A nanobody against ribosomal protein L9

The binder covered a surface made of β-strands, with a helix and some loop residues along its margins. The surface mixed hydrophobic and polar side chains with stretches of accessible backbone. It belongs to 50S ribosomal protein L9 from Mycoplasmatota, and the sequence used may represent a single domain.

Target sequence: MKKLKSEIDGKKVTLGIQIGQDGKLFGAVTTKQIVEAFEQVHHILIDKKKVELSSDINSVGIYTATVQLHKDIKAQFEVHIIEK

Starting nanobody, 119 residues: QVQLAETGGGLVQPGGARTLSCAASESVLSLVGVGWYRQAPGKPRELVAEIFRKGLIFYGDSLKGRFTISRDNAANTVNLQMNNLAPEDTALYYCNAVDWVRGVGVQYWGQGTQVTVSS

Nothing was measured in the laboratory, so all structures and effects on binding here are computed predictions. Residues are numbered sequentially along each chain, without an antibody numbering scheme. Each variant was made from the best design so far and compared with it.

The first variant was p.Phe58Ser in the binder's CDR2, where the phenyl ring had rested against Gly61, Ile62, His80 and Ile82 of the target. It was predicted to bind far more weakly and was dropped. The complex could not be placed reliably, so the serine's contacts were unknown. A small polar side chain probably could not replace a ring covering so much largely nonpolar surface.

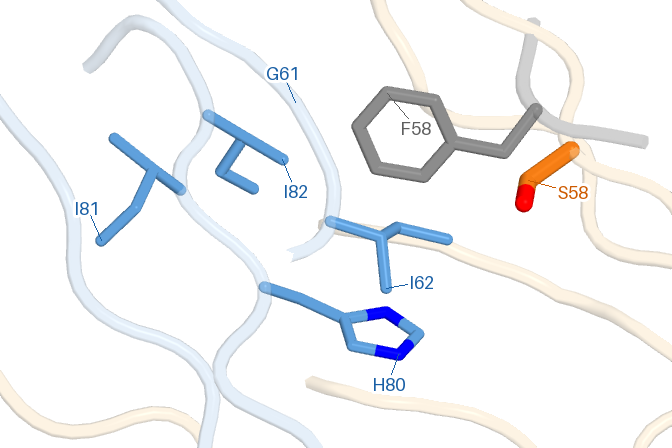
The p.Phe58Ser change, with the old side chain in gray, the new one in orange, and target residues Gly61, Ile62, His80, Ile81 and Ile82 in blue. The close-ups each come from a single predicted structure, whose polar contacts are dashed; the text counts only contacts that most of the models share.

Nearby in CDR2, p.Phe52Met replaced a ring that lay against the target's Ile82. This variant came out behind in the prediction, and no dependable binding arrangement emerged. Methionine is also hydrophobic, which suggested that the flat, rigid shape of the ring mattered.

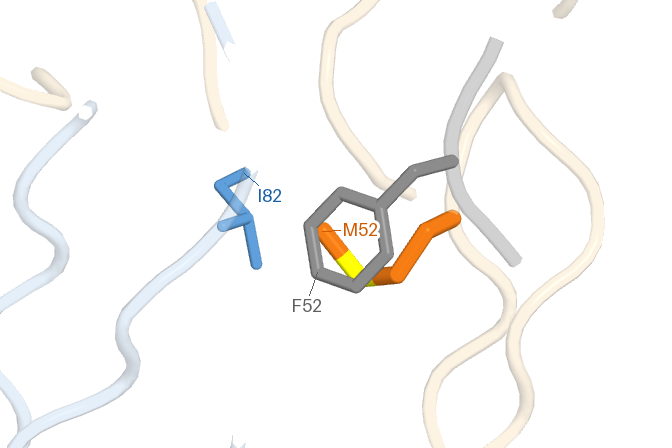
The p.Phe52Met change beside target Ile82.

In CDR3, p.Trp100Val removed an indole that spanned the target's Thr14, Leu15, Gly16, Ile82 and Lys84. The variant was less likely to bind, by the model, and Trp100 stayed. Its position on the target was uncertain, but valine, short and branched close to the backbone, may have lacked the reach for this patch.

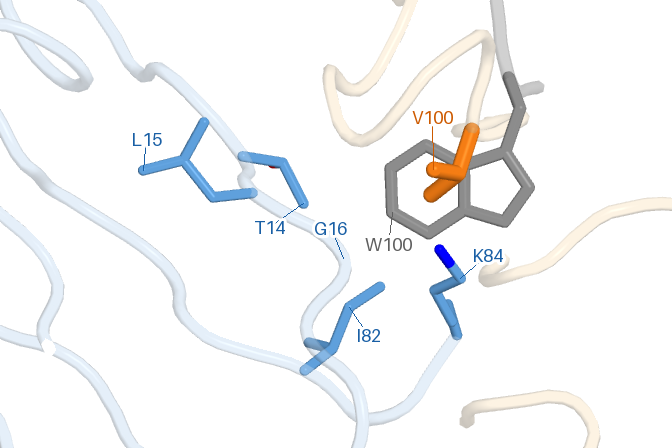
The p.Trp100Val change with target Thr14, Leu15, Gly16, Ile82 and Lys84.

The change p.Asp99Arg reversed the charge of the adjacent CDR3 residue, which had no persistent contact with the target. Predicted binding was essentially unchanged, and the aspartate was retained. Arginine found no lasting partner either, so the charge here seemed to matter little.

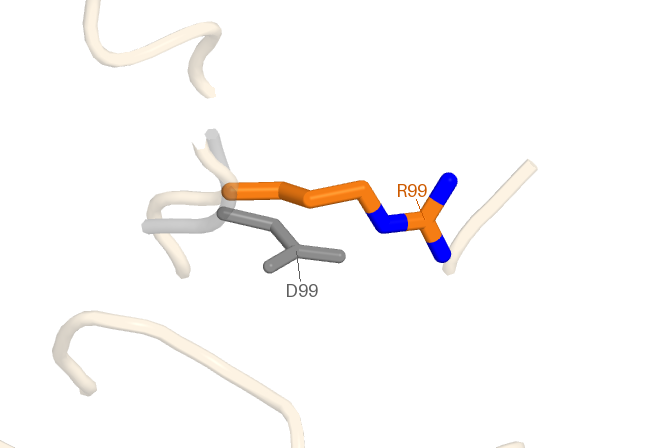
The p.Asp99Arg change, with no target residue near enough to be drawn.

In CDR1, p.Leu29Ser altered another residue that made no regular contact with the target. It came out about level in the prediction and was not kept. Serine also stayed clear of the interface, which presumably explained why the loss of hydrophobic bulk was tolerated.

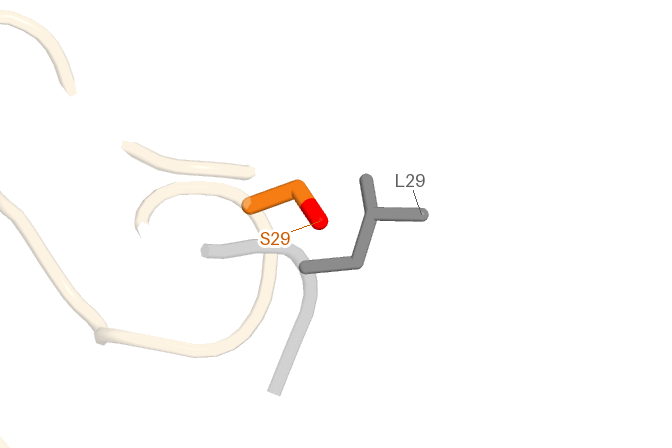
The p.Leu29Ser change, with no target residue within drawing range.

The binder's Glu50, in CDR2, formed a salt bridge with the target's Lys12 and a hydrogen bond with its His80. Replacing it through p.Glu50Asn was predicted to weaken binding greatly, so the glutamate remained. The model gave no trustworthy complex. Asparagine is shorter and uncharged, and the starting design may have relied on those polar links to hold its position.

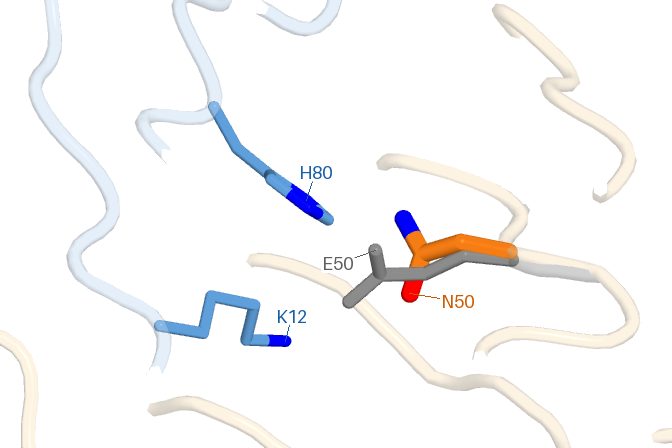
The p.Glu50Asn variant laid onto the earlier design's pose, with target Lys12 and His80.

Back in CDR3, p.Trp100Ala cut the side chain lying across the target's Thr14 to Gly16, Ile82 and Lys84 down to a methyl group. This variant fell far behind in the prediction, again without a well-defined placement. The loss was larger than with valine, consistent with a need for some hydrophobic bulk here.

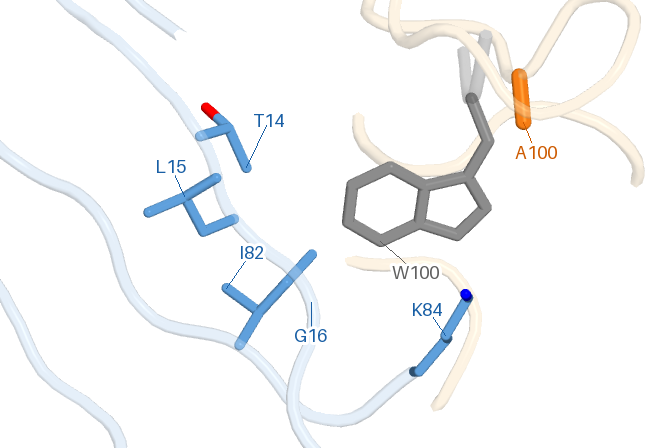
The p.Trp100Ala variant laid onto the earlier design's pose, with target Thr14, Leu15, Gly16, Ile82 and Lys84.

With p.Glu50Phe, an aromatic ring took the place of the carboxylate that bonded to the target's Lys12 and His80. The variant was much less likely to bind, by the model, and was discarded. No reliable structure was available to show why. The ring gave up both polar interactions and may also have been too wide and rigid for the space.

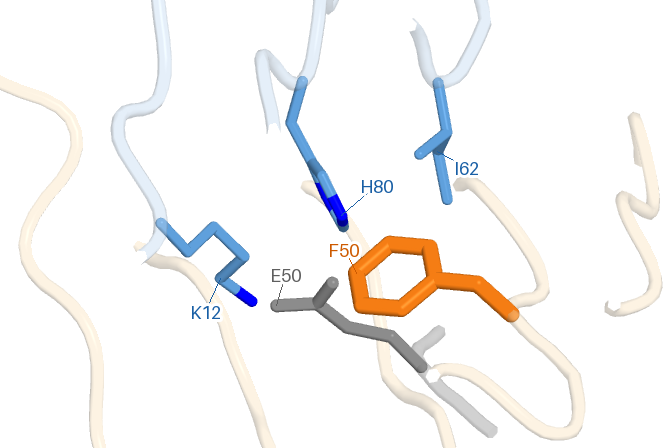
The p.Glu50Phe change with target Lys12, Ile62 and His80.

The next change was p.Trp100Leu, again replacing the indole that reached from the target's Thr14 to its Lys84. This variant was predicted to bind more tightly and became the best design so far. Leucine touched less of the target, resting against Gly16, but the binder's Gly103 gained a backbone-to-backbone hydrogen bond with that same glycine. Leucine probably let the loop settle closer than tryptophan had, while supplying reach that valine and alanine lacked.

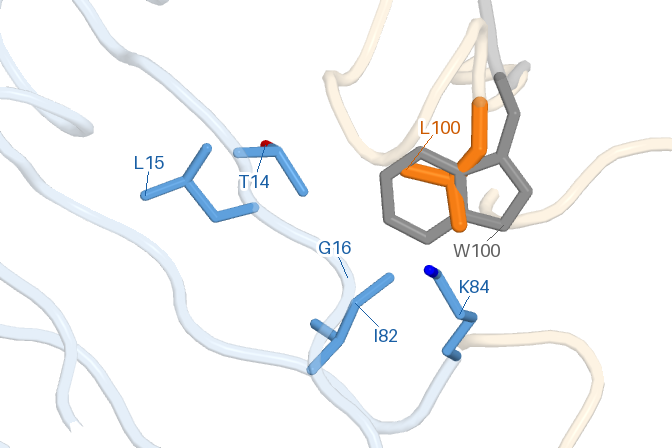
The p.Trp100Leu change with target Thr14, Leu15, Gly16, Ile82 and Lys84.

On that background, p.Leu100Met exchanged the leucine over the target's Gly16 for an unbranched side chain of similar size. It was predicted to weaken binding, and leucine stayed. Methionine lay against the target's Ile82 instead of Gly16. Shape therefore seemed to count as well as size, with the compact fork of leucine better suited to the surface over the glycine.

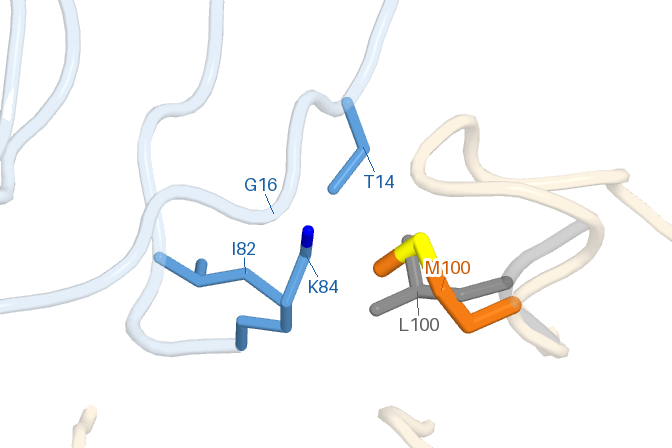
The p.Leu100Met change with target Thr14, Gly16, Ile82 and Lys84.

In CDR2, p.Phe52Tyr added a hydroxyl to the ring that contacted the target's Ile82. The variant came out ahead in the prediction and was carried forward along with Leu100. Tyrosine kept the Ile82 contact and showed no new one, so the contacts did not explain the gain. The result did fit the preference for a ring that methionine had suggested.

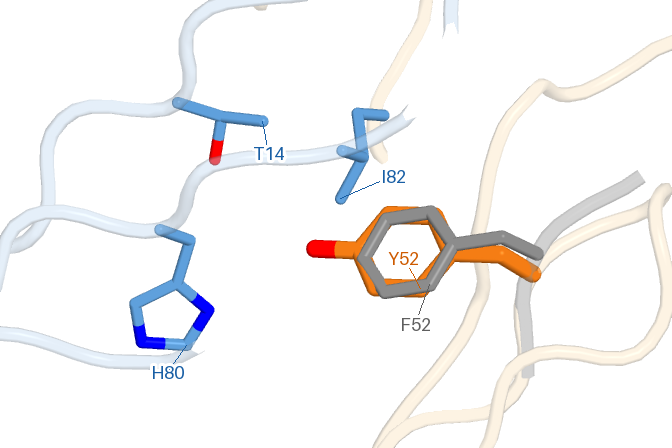
The p.Phe52Tyr change with target Thr14, His80 and Ile82.

The change p.Val106Met lengthened a CDR3 side chain that had no sustained contact with the target. The model made this variant more likely to bind, and it became the best design so far. Methionine reached Gln40 and Val41 on the target's helix. Its longer, flexible chain probably buried surface that valine had been too short to cover.

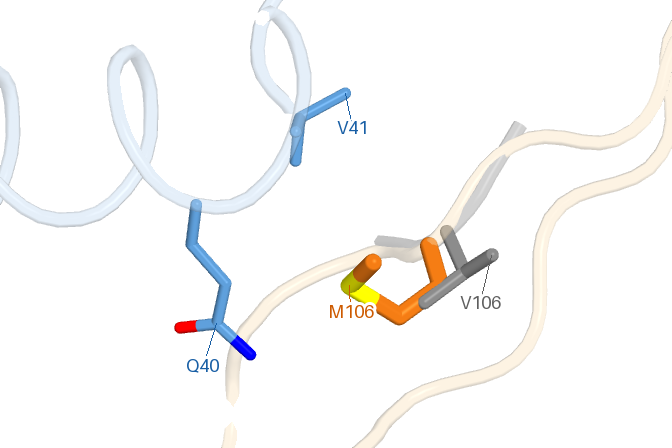
The p.Val106Met change with target Gln40 and Val41.

By this stage the binder's Leu100 touched both Gly16 and Lys84 of the target, and p.Leu100Tyr put an aromatic ring in its place. The variant was predicted to bind more weakly and was set aside. Tyrosine contacted Gly16 but not Lys84, and the binder's Lys54 lost a salt bridge with the target's Glu83. Like tryptophan, it may have been too bulky for the best fit, in this case disturbing the neighboring CDR2.

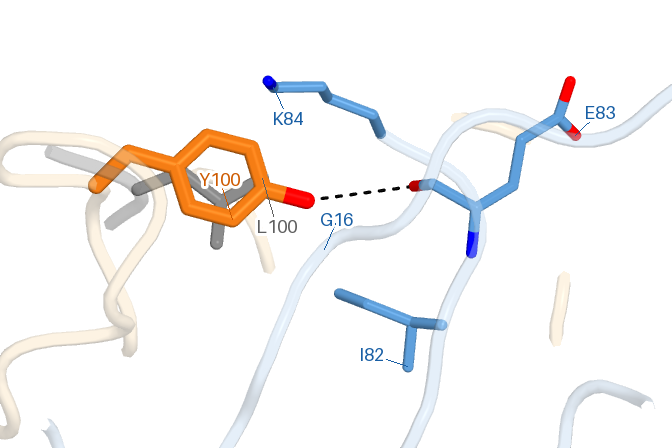
The p.Leu100Tyr change with target Gly16, Ile82, Glu83 and Lys84.

The change p.Gly105Ala added a methyl group to a CDR3 residue whose backbone was hydrogen bonded to that of the target's Thr14. It was predicted to weaken binding sharply, so glycine was retained. The backbone bond survived, the alanine touched Thr14, and the backbone of the binder's Val101 gained a hydrogen bond to the target's Gln40. However, the binder's Tyr37 lost its packing against target Lys12, its Asn96 lost a hydrogen bond to that lysine, and its Glu50 lost the one to target His80. The methyl probably acted as a wedge at a close approach, shifting the binder enough to spoil contacts elsewhere.

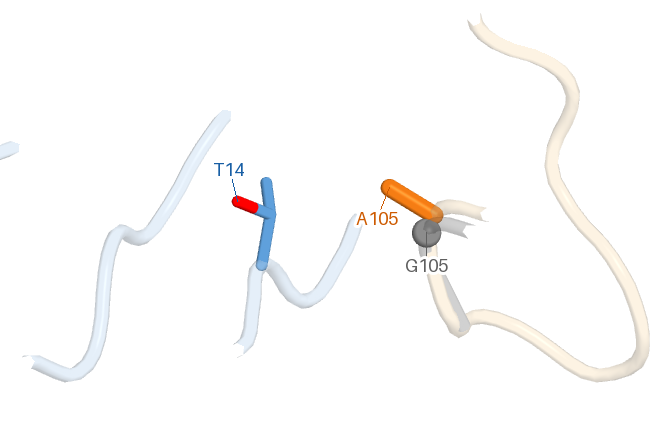
The p.Gly105Ala change beside target Thr14.

The change p.Glu50Asn was then repeated in the design carrying Tyr52, Leu100 and Met106, where the glutamate still bonded to the target's Lys12 and His80. This time predicted binding was about the same, and the change was not adopted. Asparagine only grazed those two residues. The binder's Leu47 now met target His80 and its Tyr52 touched and hydrogen bonded to target Thr14, while its Leu56 left target Val60. The improved interface apparently no longer depended on the salt bridge, although no single earlier change could be credited for that.

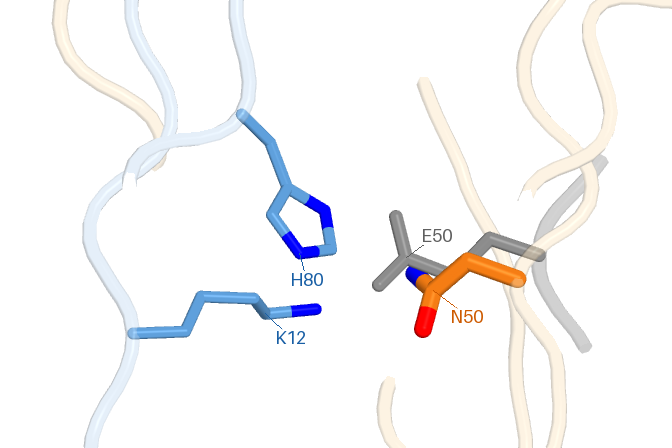
The p.Glu50Asn change with target Lys12 and His80.

At the same position, p.Glu50Met replaced the glutamate's links to the target's Lys12 and His80 with a neutral, flexible side chain. The variant was predicted to bind more tightly and became the best design so far. Methionine itself made only marginal contact with either residue, but the surrounding framework engaged differently. The binder's Tyr37 switched its hydrogen bond from target Lys12 to Glu78, its Pro44 met target Asp9, and its Leu47 met target His80. Methionine may have avoided the cost of burying a polar group while allowing the framework to move in. It was never tried in the starting design, where phenylalanine and asparagine had fared poorly, so the benefit may have depended on the earlier changes.

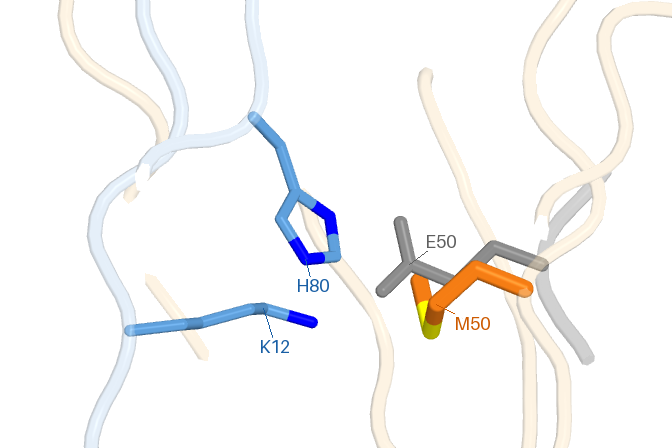
The p.Glu50Met change with target Lys12 and His80.

In CDR3, p.Gln107Trp replaced a glutamine that hydrogen bonded to the backbone of the target's Lys12 and lay against both Lys12 and Val41. The variant came out far behind in the prediction and was not kept. Tryptophan still touched Lys12, but the hydrogen bond and the Val41 contact were gone, and the binder's Met106 also lost hold of Val41. The indole probably could not reproduce the amide's bond and crowded the space between strand and helix.

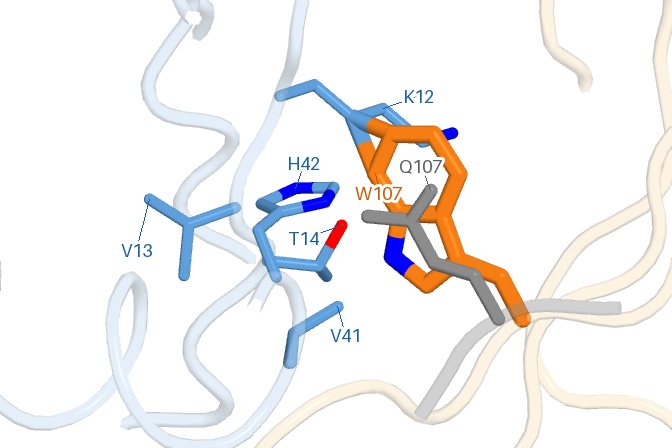
The p.Gln107Trp change with target Lys12, Val13, Thr14, Val41 and His42.

The best design overall combined p.Glu50Met, p.Phe52Tyr, p.Trp100Leu and p.Val106Met. It was predicted to bind far more tightly than the starting nanobody, and its interface was modelled with confidence. In this complex Tyr52 hydrogen bonded to the target's Thr14 and His80, a plausible use for its added hydroxyl, and Arg53 bonded to the backbone of the target's Glu83 and Lys84.

Final sequence: QVQLAETGGGLVQPGGARTLSCAASESVLSLVGVGWYRQAPGKPRELVAMIYRKGLIFYGDSLKGRFTISRDNAANTVNLQMNNLAPEDTALYYCNAVDLVRGVGMQYWGQGTQVTVSS

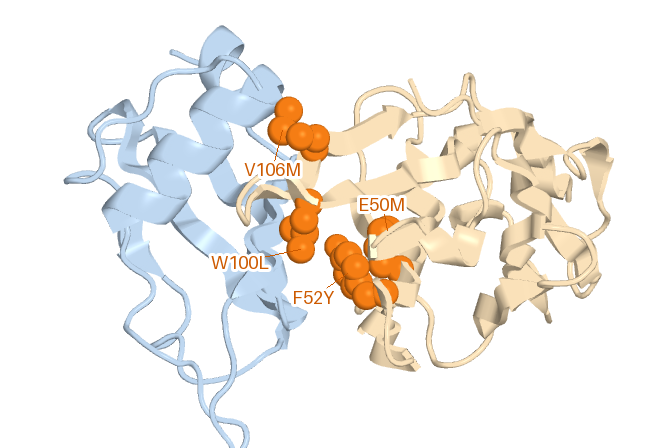
The whole final complex, with the target in pale blue, the binder in pale orange, and the side chains that differ from the start as orange spheres.

For this target, the predictions favored a CDR3 lying close along the strand from target Lys12 to Gly16, with backbone hydrogen bonds from binder Gly103 and Gly105. Position 105 was best left as glycine, and position 100 suited leucine over smaller, unbranched or aromatic alternatives. Methionine at 106 reached the target's helix, while glutamine at 107 held the backbone of target Lys12. Over the target's Ile62, His80 and Ile82, the predictions favored rings in CDR2, with phenylalanine at 58 and tyrosine at 52. Position 50 did best with methionine once the other changes were present, but needed its glutamate, among the residues tried, in the starting design. The single changes tested at 29 and 99 made little difference. The things to avoid were stripping away the CDR2 rings, adding bulk at 105 or 107, and assuming that a larger side chain with more contacts would fit better.